# Design review: a nanobody against a Burkholderiaceae Fe-S protein

Target, an Fe-S protein from Burkholderiaceae (possibly one domain of it): MTTTQDLQQDKETPLDLAFTIERAKTQEPIGSPCTNVCKLDPDSGLCRGCYRSREEIKTFRSLDDAAKRALFDELLARRAANAASAKPRL

Starting nanobody, 117 residues: QVQLVESGGGLVQAGGSLRLSCAASGISLDDAMMAWYRQDPGKQRALVARIHLDDGTVYDDSVKGRFTISRDNAKNTVHLQMNSLKPEDTAVYYCNADDFYESEDYWGQGTQVTVSS

Here is the predicted structure of the unmutated complex.
Amino acid sequence: MTTTQDLQQDKETPLDLAFTIERAKTQEPIGSPCTNVCKLDPDSGLCRGCYRSREEIKTFRSLDDAAKRALFDELLARRAANAASAKPRL
Amino acid sequence: QVQLVESGGGLVQAGGSLRLSCAASGISLDDAMMAWYRQDPGKQRALVARIHLDDGTVYDDSVKGRFTISRDNAKNTVHLQMNSLKPEDTAVYYCNADDFYESEDYWGQGTQVTVSS
Repeated sequence: MTTTQDLQQDKETPLDLAFTIERAKTQEPIGSPCTNVCKLDPDSGLCRGCYRSREEIKTFRSLDDAAKRALFDELLARRAANAASAKPRL
Repeated sequence: QVQLVESGGGLVQAGGSLRLSCAASGISLDDAMMAWYRQDPGKQRALVARIHLDDGTVYDDSVKGRFTISRDNAKNTVHLQMNSLKPEDTAVYYCNADDFYESEDYWGQGTQVTVSS
């Protein structure tokens, strides 16, 4: 066994959605809200990290800035609704 | 089964250019976050460039303005255009695919890039 352990590998740590949205708003054109977690949650049909559906992801670049900002507000609302339904840790 | 095959590496003089290619089979790159990583001896792999499902890109600061990641979904390939190469860019470069629907990601075997002064 090697003594070097790849603790978190070479991949970046997932980012917080509020952070990526604020970063995206500082870019011109408005940038991606991706959190580096691009995985489908099959129960919701949404990305586990950014709360976009596949269709929303694939059409994102074709949105104008107003539509992108509206989507960002919706993504944060989806996350808040999910957190409000979260169970206590047991 | 998923395969990623890198090509386009080699020996080049400083100031030169290389274009790396990553051909994928068994996976659609339209549904994957794709990246290029580099690995130096004795170190962990480090992100060089990433392209998201929405085609947003991220670059390591040391390569901004010199390297460009791109995706060709029709050919199911991803590329890294490496311009203005420096000896410090010498490394093994790996293609990485992180599929939207799968729990695991995939790696190529790597391609050596060597930049001589």

Numbering runs sequentially along each chain and follows no antibody scheme. The site takes in the target loop from S32 to L40, nearby C47 and R52, a helix bearing R54, I57, K58 and R61, and an N-terminal helix bearing K11 and E12. It mixes basic side chains with hydrophobic ones, and the starting binder meets it with all three CDRs and some framework. The structures and binding effects described here come from computation, not measurement.

## 1. D98T

With D98T in place, the binder is predicted to underperform its parent, the starting design. In CDR3, D98 forms salt bridges with target K11 and K39, whereas neutral threonine finds no steady partner. Binder D30 also loses its salt bridges to target R54 and K58, so the cost may extend into CDR1. D98 stays.

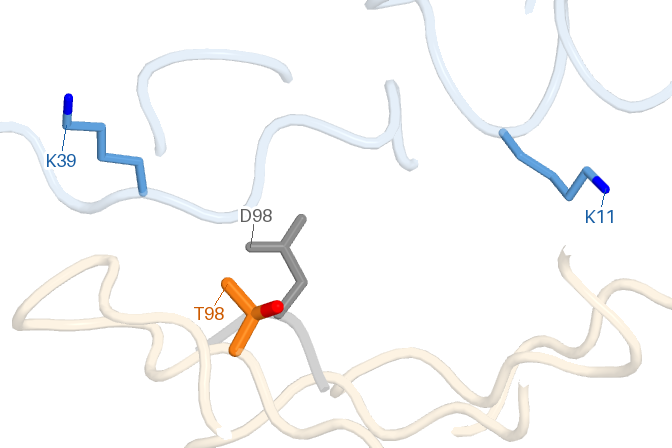
D98T beside target K11 and K39, with the old side chain gray, the new one orange and target residues blue. These views use one predicted model apiece and draw its polar contacts as dashes; the text counts only contacts that most of the models share.

## 2. D54F and D98N

In the variant carrying D54F and D98N, predicted recognition of the target is far poorer. The parent's D54, in CDR2, hydrogen-bonds to target S32, pairs with R52 and rests against I57 and F60. Both mutations remove a charge used in salt bridges, but the variant cannot be placed reliably on the target, and their effects cannot be separated. Neither is kept.

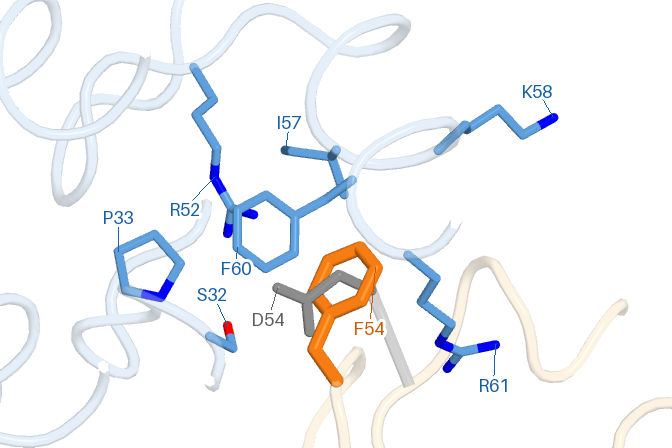
D54F among target S32, R52, I57 and F60.

## 3. D54W

Given D54W alone, the binder is expected to bind the target far less readily. Again no dependable binding geometry emerges. A bulky, neutral indole cannot replace the salt bridge to target R52 and probably crowds the space beside target S32. The starting design remains the parent.

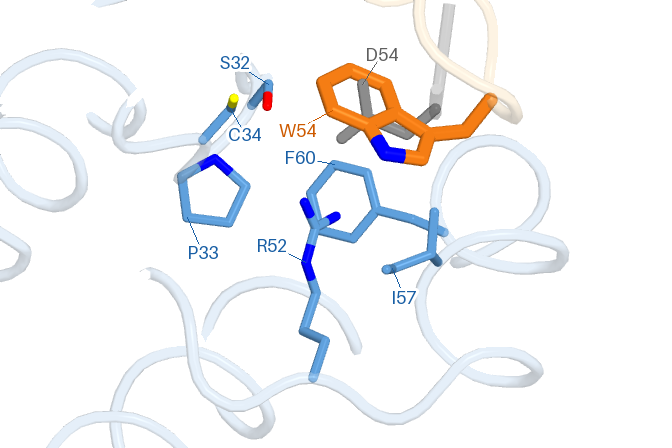
D54W with target S32, C34, R52, I57 and F60.

## 4. M33K and E104R

Our model suggests that M33K with E104R enhances recognition of the target. In CDR1, M33 lies against target N36 and C38; lysine offers similar reach with a polar tip, and hydrogen-bonds to both the side chain and backbone of N36. CDR3 position 104 only grazes target K39 before and after.

Binder R50 trades its salt bridge with target E12 for a hydrogen bond to the backbone of target K11, and the backbone of binder Y59 also bonds to K11. The bonds from K33 are a plausible source of the gain, though neither mutation is tested alone. Both enter the new parent.

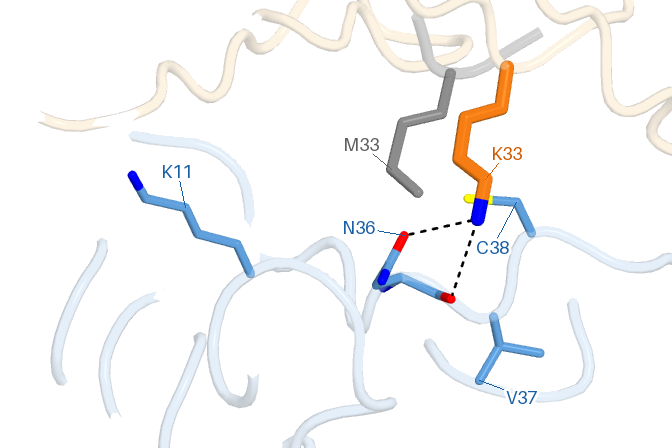
M33K beside target N36, V37 and C38.

## 5. L53I, Y101S and R104N

With L53I, Y101S and R104N, computed binding comes out far weaker than for the parent. There, L53 in CDR2 bonds through its backbone to target K58, Y101 in CDR3 leans on target L40, and binder R104 is peripheral. Branching near the backbone at 53 or losing the ring at 101 could matter, but there is no trustworthy structure to settle it. All three are dropped.

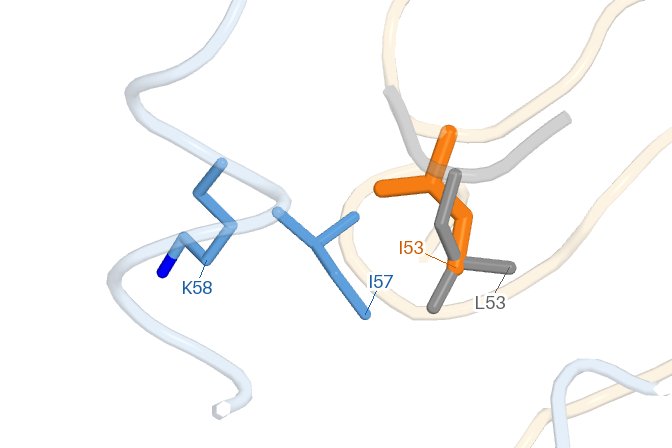
L53I next to target I57 and K58.

## 6. M34D, D99S and F100W

With M34D, D99S and F100W in place, the binder is predicted to outperform the parent. In CDR3, W100 keeps the phenylalanine's contacts with target K39, L40, C47, R54 and I57, including the backbone bond to L40, but gives up C38. Binder S99 preserves a backbone bond to target K39, and CDR1 position 34 has no steady target contact in either form.

The binder shifts, and its R50 loses hydrogen bonds to target K11 and N36. The larger ring may fill the hydrophobic patch better, but the contacts do not single out a cause. All three mutations carry forward.

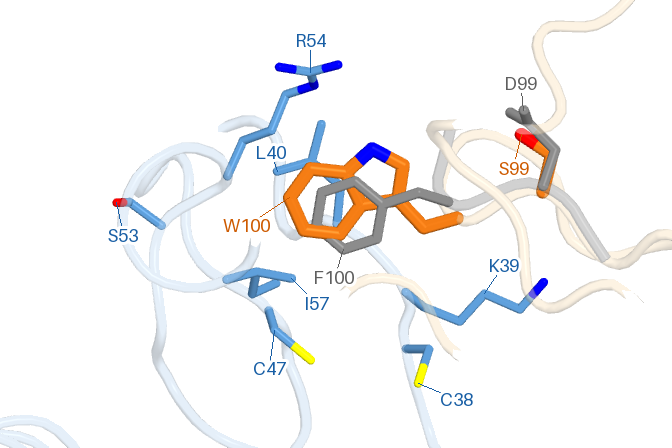
F100W and D99S with target K39, L40, C47, R54 and I57.

## 7. K33M and D55G

In the variant with K33M and D55G, modelled recognition is poorer. Methionine still touches target N36 and C38 but cannot make the lysine's hydrogen bonds. CDR2 position 55 scarcely reaches target R61 as either residue. The lost bonds are a likely cost, although glycine may also loosen the loop. The parent stands.

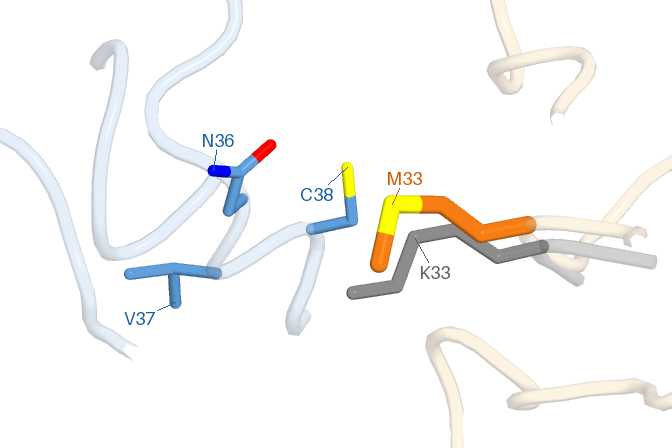
K33M beside target N36, V37 and C38.

## 8. K33M and W100F

Carrying K33M and W100F, the binder is expected to bind less readily. Position 33 again loses its hydrogen bonds to target N36, while binder F100 regains target C38 and binder R50 picks up a bond to N36. These gains apparently do not compensate. Since K33M is present too, the result does not establish that tryptophan beats phenylalanine. Neither reversion is kept.

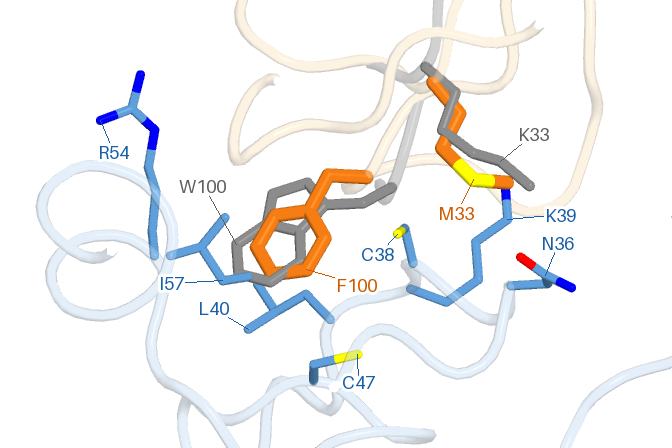
W100F and K33M with target N36, C38, L40, C47 and I57.

## 9. L53Y, D54E and S99N

Our model suggests that L53Y, D54E and S99N together greatly hinder recognition. Locally little looks amiss: Y53 lies against target C38 and I57, E54 still reaches target S32 and R52, and N99 holds the backbone bond to target K39. However, the binder moves, its K33 loses the bonds to target N36, and its W100 parts from K39. The larger side chains may fit at their neighbors' expense. None is retained.

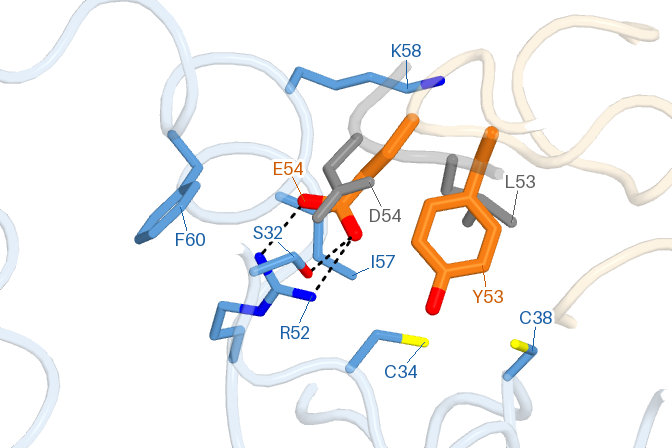
D54E and L53Y among target S32, C38, R52 and I57.

## 10. S99K

With S99K, predicted binding comes out far weaker than for the parent. The backbone bond to target K39 survives, but the binder repositions. Its D30 loses a salt bridge to target R54, its K33 a bond to target N36, and its L53 the bond to target K58. A long, positive side chain may be unwelcome near this basic surface, though the effect looks indirect. S99 stays.

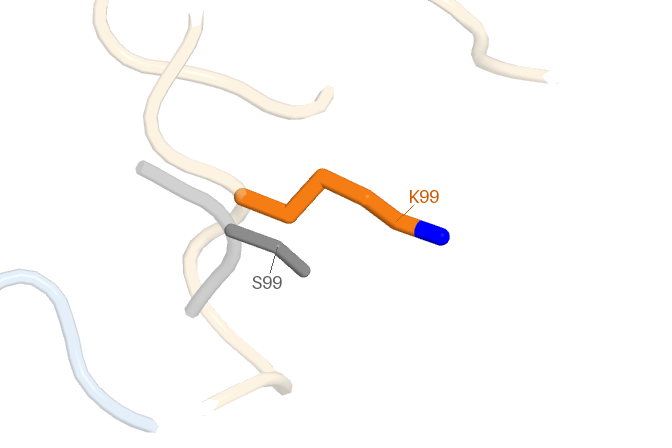
S99K, with no target residue near enough to be drawn.

## 11. L53D

With L53D in place, the binder is predicted to underperform the parent by a wide margin. Aspartate keeps the backbone bond to target K58 and now touches target I57, while binder W100 loses target C47 as the complex shifts. A carboxylate against isoleucine probably sheds water without gaining a charged partner. Leucine is retained.

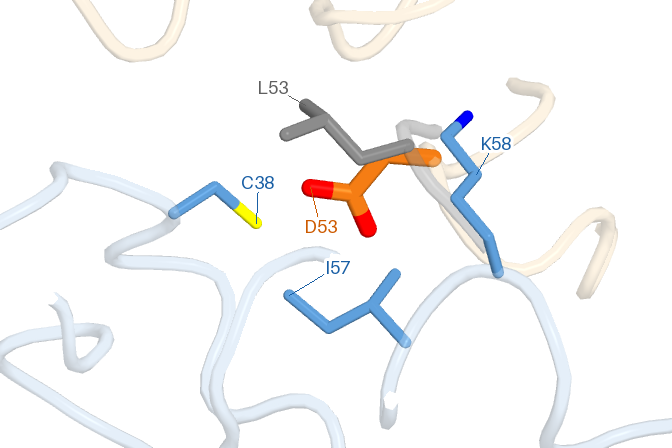
L53D near target C38, I57 and K58.

## 12. D55P, T57F and S103L

In the variant combining D55P, T57F and S103L, computed recognition is far poorer. Positions 55 and 57 in CDR2 and 103 in CDR3 make little or no target contact before or after. Yet the binder shifts, losing a bond from K33 to target N36, the bond from L53 to target K58 and the contact of D54 with target I57. Proline may distort CDR2, but its role is not isolated. The parent is unchanged.

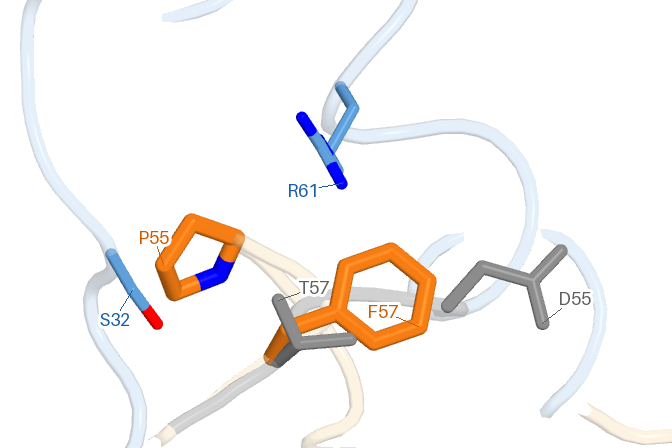
D55P and T57F near target S32 and R61, with the old binder overlaid on the new pose.

## 13. R50K, D54Y and S103G

Bearing R50K, D54Y and S103G, the binder is expected to bind far less readily. In this parent, R50 in CDR2 pairs with target D10, and binder S103 only brushes target K39. The variant's placement is too uncertain to read contacts from, as with the other aromatic replacements of D54. That pattern makes D54Y the main suspect without clearing the others. All are discarded.

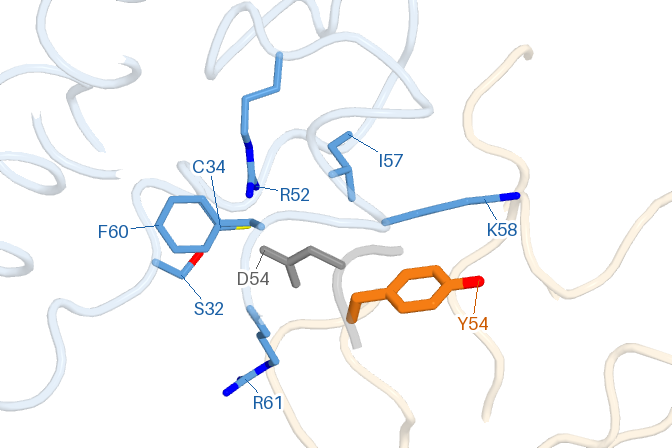
D54Y among target S32, R52, I57 and F60.

## 14. D31Q

Our model suggests that D31Q strongly hinders recognition. In CDR1, D31 forms a salt bridge with target R54, whereas glutamine makes no lasting contact. The binder moves, and its D30 also loses its hold on target R54 and K58. A new bond from binder Y101 to R54 seems a poor substitute, suggesting that the adjacent aspartates work as a pair. D31 stays.

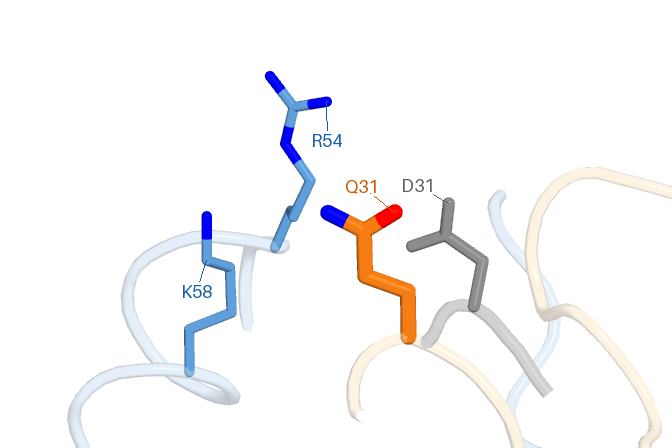
D31Q with target R54 and K58.

## 15. K33M, V58I and W100F

With K33M, V58I and W100F, modelled binding comes out weaker than for the parent. As in variant 8, the bonds from position 33 to target N36 disappear and F100 reaches target C38. In CDR2, I58 just skims target N36, where valine had no steady contact. The extra methyl group does not rescue the two reversions, and the parent stands.

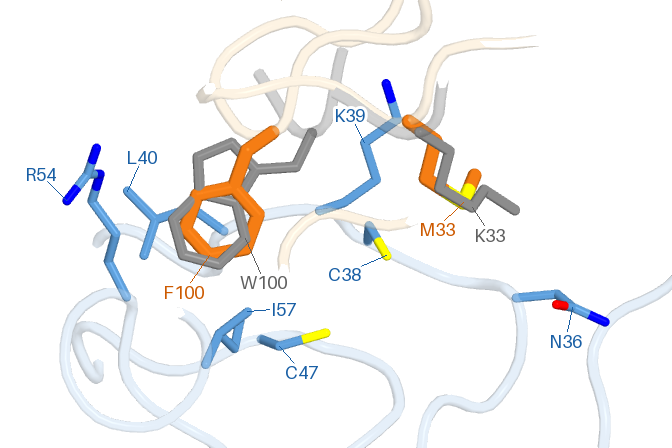
W100F and K33M beside target N36, C38, K39, L40 and I57.

## 16. G56D

With G56D in place, the binder is predicted to outperform the parent. Glycine at this CDR2 position hardly meets target R61, while aspartate settles against target S32. The binder shifts and engages target K11 through R50, V58 and the backbone of Y59. The new contacts may explain the gain; the added negative charge may also suit the basic surroundings, though D56 forms no salt bridge. G56D joins the parent.

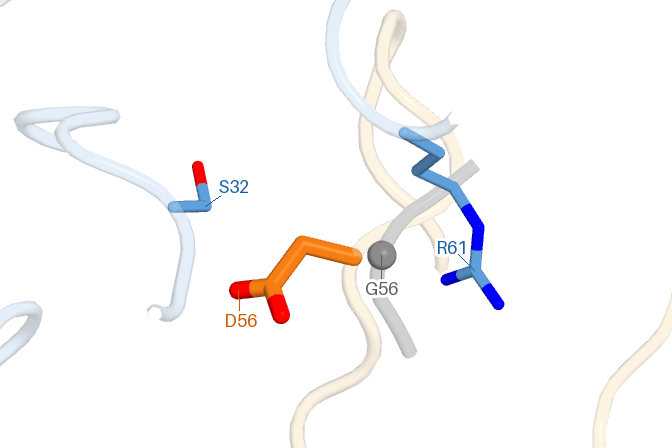
G56D with target S32 and R61.

## 17. D30Y, K33W and D56N

In the variant with D30Y, K33W and D56N, predicted recognition is far poorer. The mutations remove the carboxylate that pairs with target R54 and K58, the amine that bonds to target N36, and the charge beside target S32. No reliable complex emerges, so lost polar contacts and added bulk are only possible explanations. None is kept.

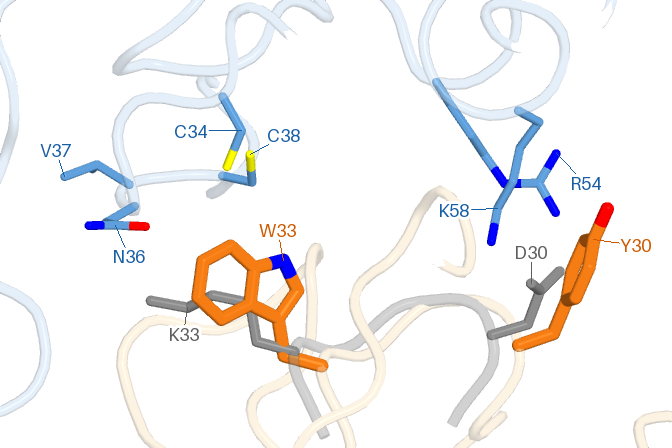
K33W and D30Y with target N36, C38, R54 and K58.

## 18. D54E

Given D54E alone, the binder is expected to bind far less readily. Glutamate preserves the hydrogen bond to target S32, the salt bridge to R52 and the contact with I57. Elsewhere, binder K33 loses a bond to target N36, binder H52 leaves target C34, and binder R50 switches from target K11 to E12. The extra methylene may displace its neighbors, though the contacts only partly explain so large a drop. D54 stays.

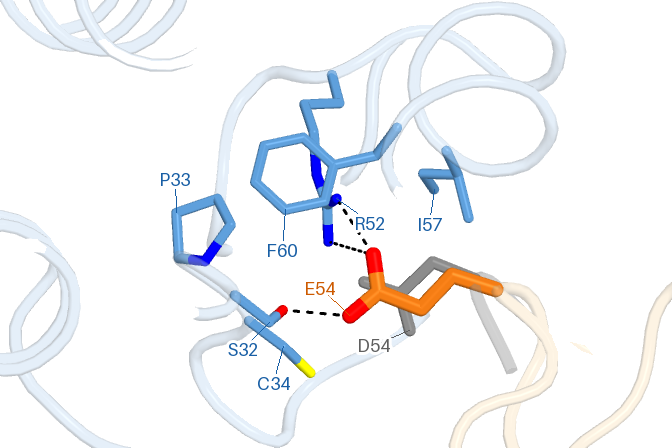
D54E among target S32, C34, R52 and I57.

## The best design and what the target favors

Variant 16 is the best overall and is predicted to bind far better than the starting design. It carries M33K, M34D, G56D, D99S, F100W and E104R.

Final sequence: QVQLVESGGGLVQAGGSLRLSCAASGISLDDAKDAWYRQDPGKQRALVARIHLDDDTVYDDSVKGRFTISRDNAKNTVHLQMNSLKPEDTAVYYCNADSWYESRDYWGQGTQVTVSS

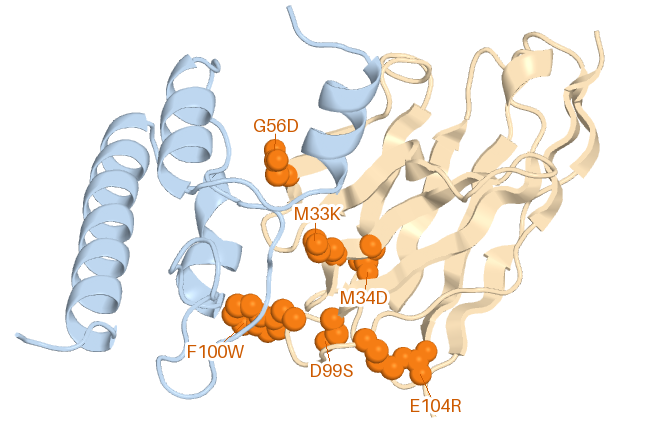
The whole final complex, with the target pale blue, the binder pale orange and side chains that differ from the start as orange spheres.

The predictions favor precisely placed aspartates facing the target's basic residues: binder D30 and D31 at target R54, D30 also at K58, binder D54 at target R52 and S32, and binder D98 at target K39. Position 54 appears to need short length as well as charge, since even glutamate fares much worse. Aspartate at 56, beside target S32, is the one improvement traced to a single mutation.

They also favor an aromatic residue at binder position 100 against target L40, C47 and I57, with CDR3 backbone bonds to target K39 and L40, and a lysine at 33 donating hydrogen bonds to target N36. The support for K33 and W100 comes only from combined mutations, and the separate contributions of M34D, D99S and E104R are unknown.

The predictions argue against neutralizing binder D31 or D98, enlarging D54, or placing aspartate at 53 or lysine at 99. They favor changes that leave the other loops seated, since several mutations keep their own contacts while predicted binding falls and contacts elsewhere come apart.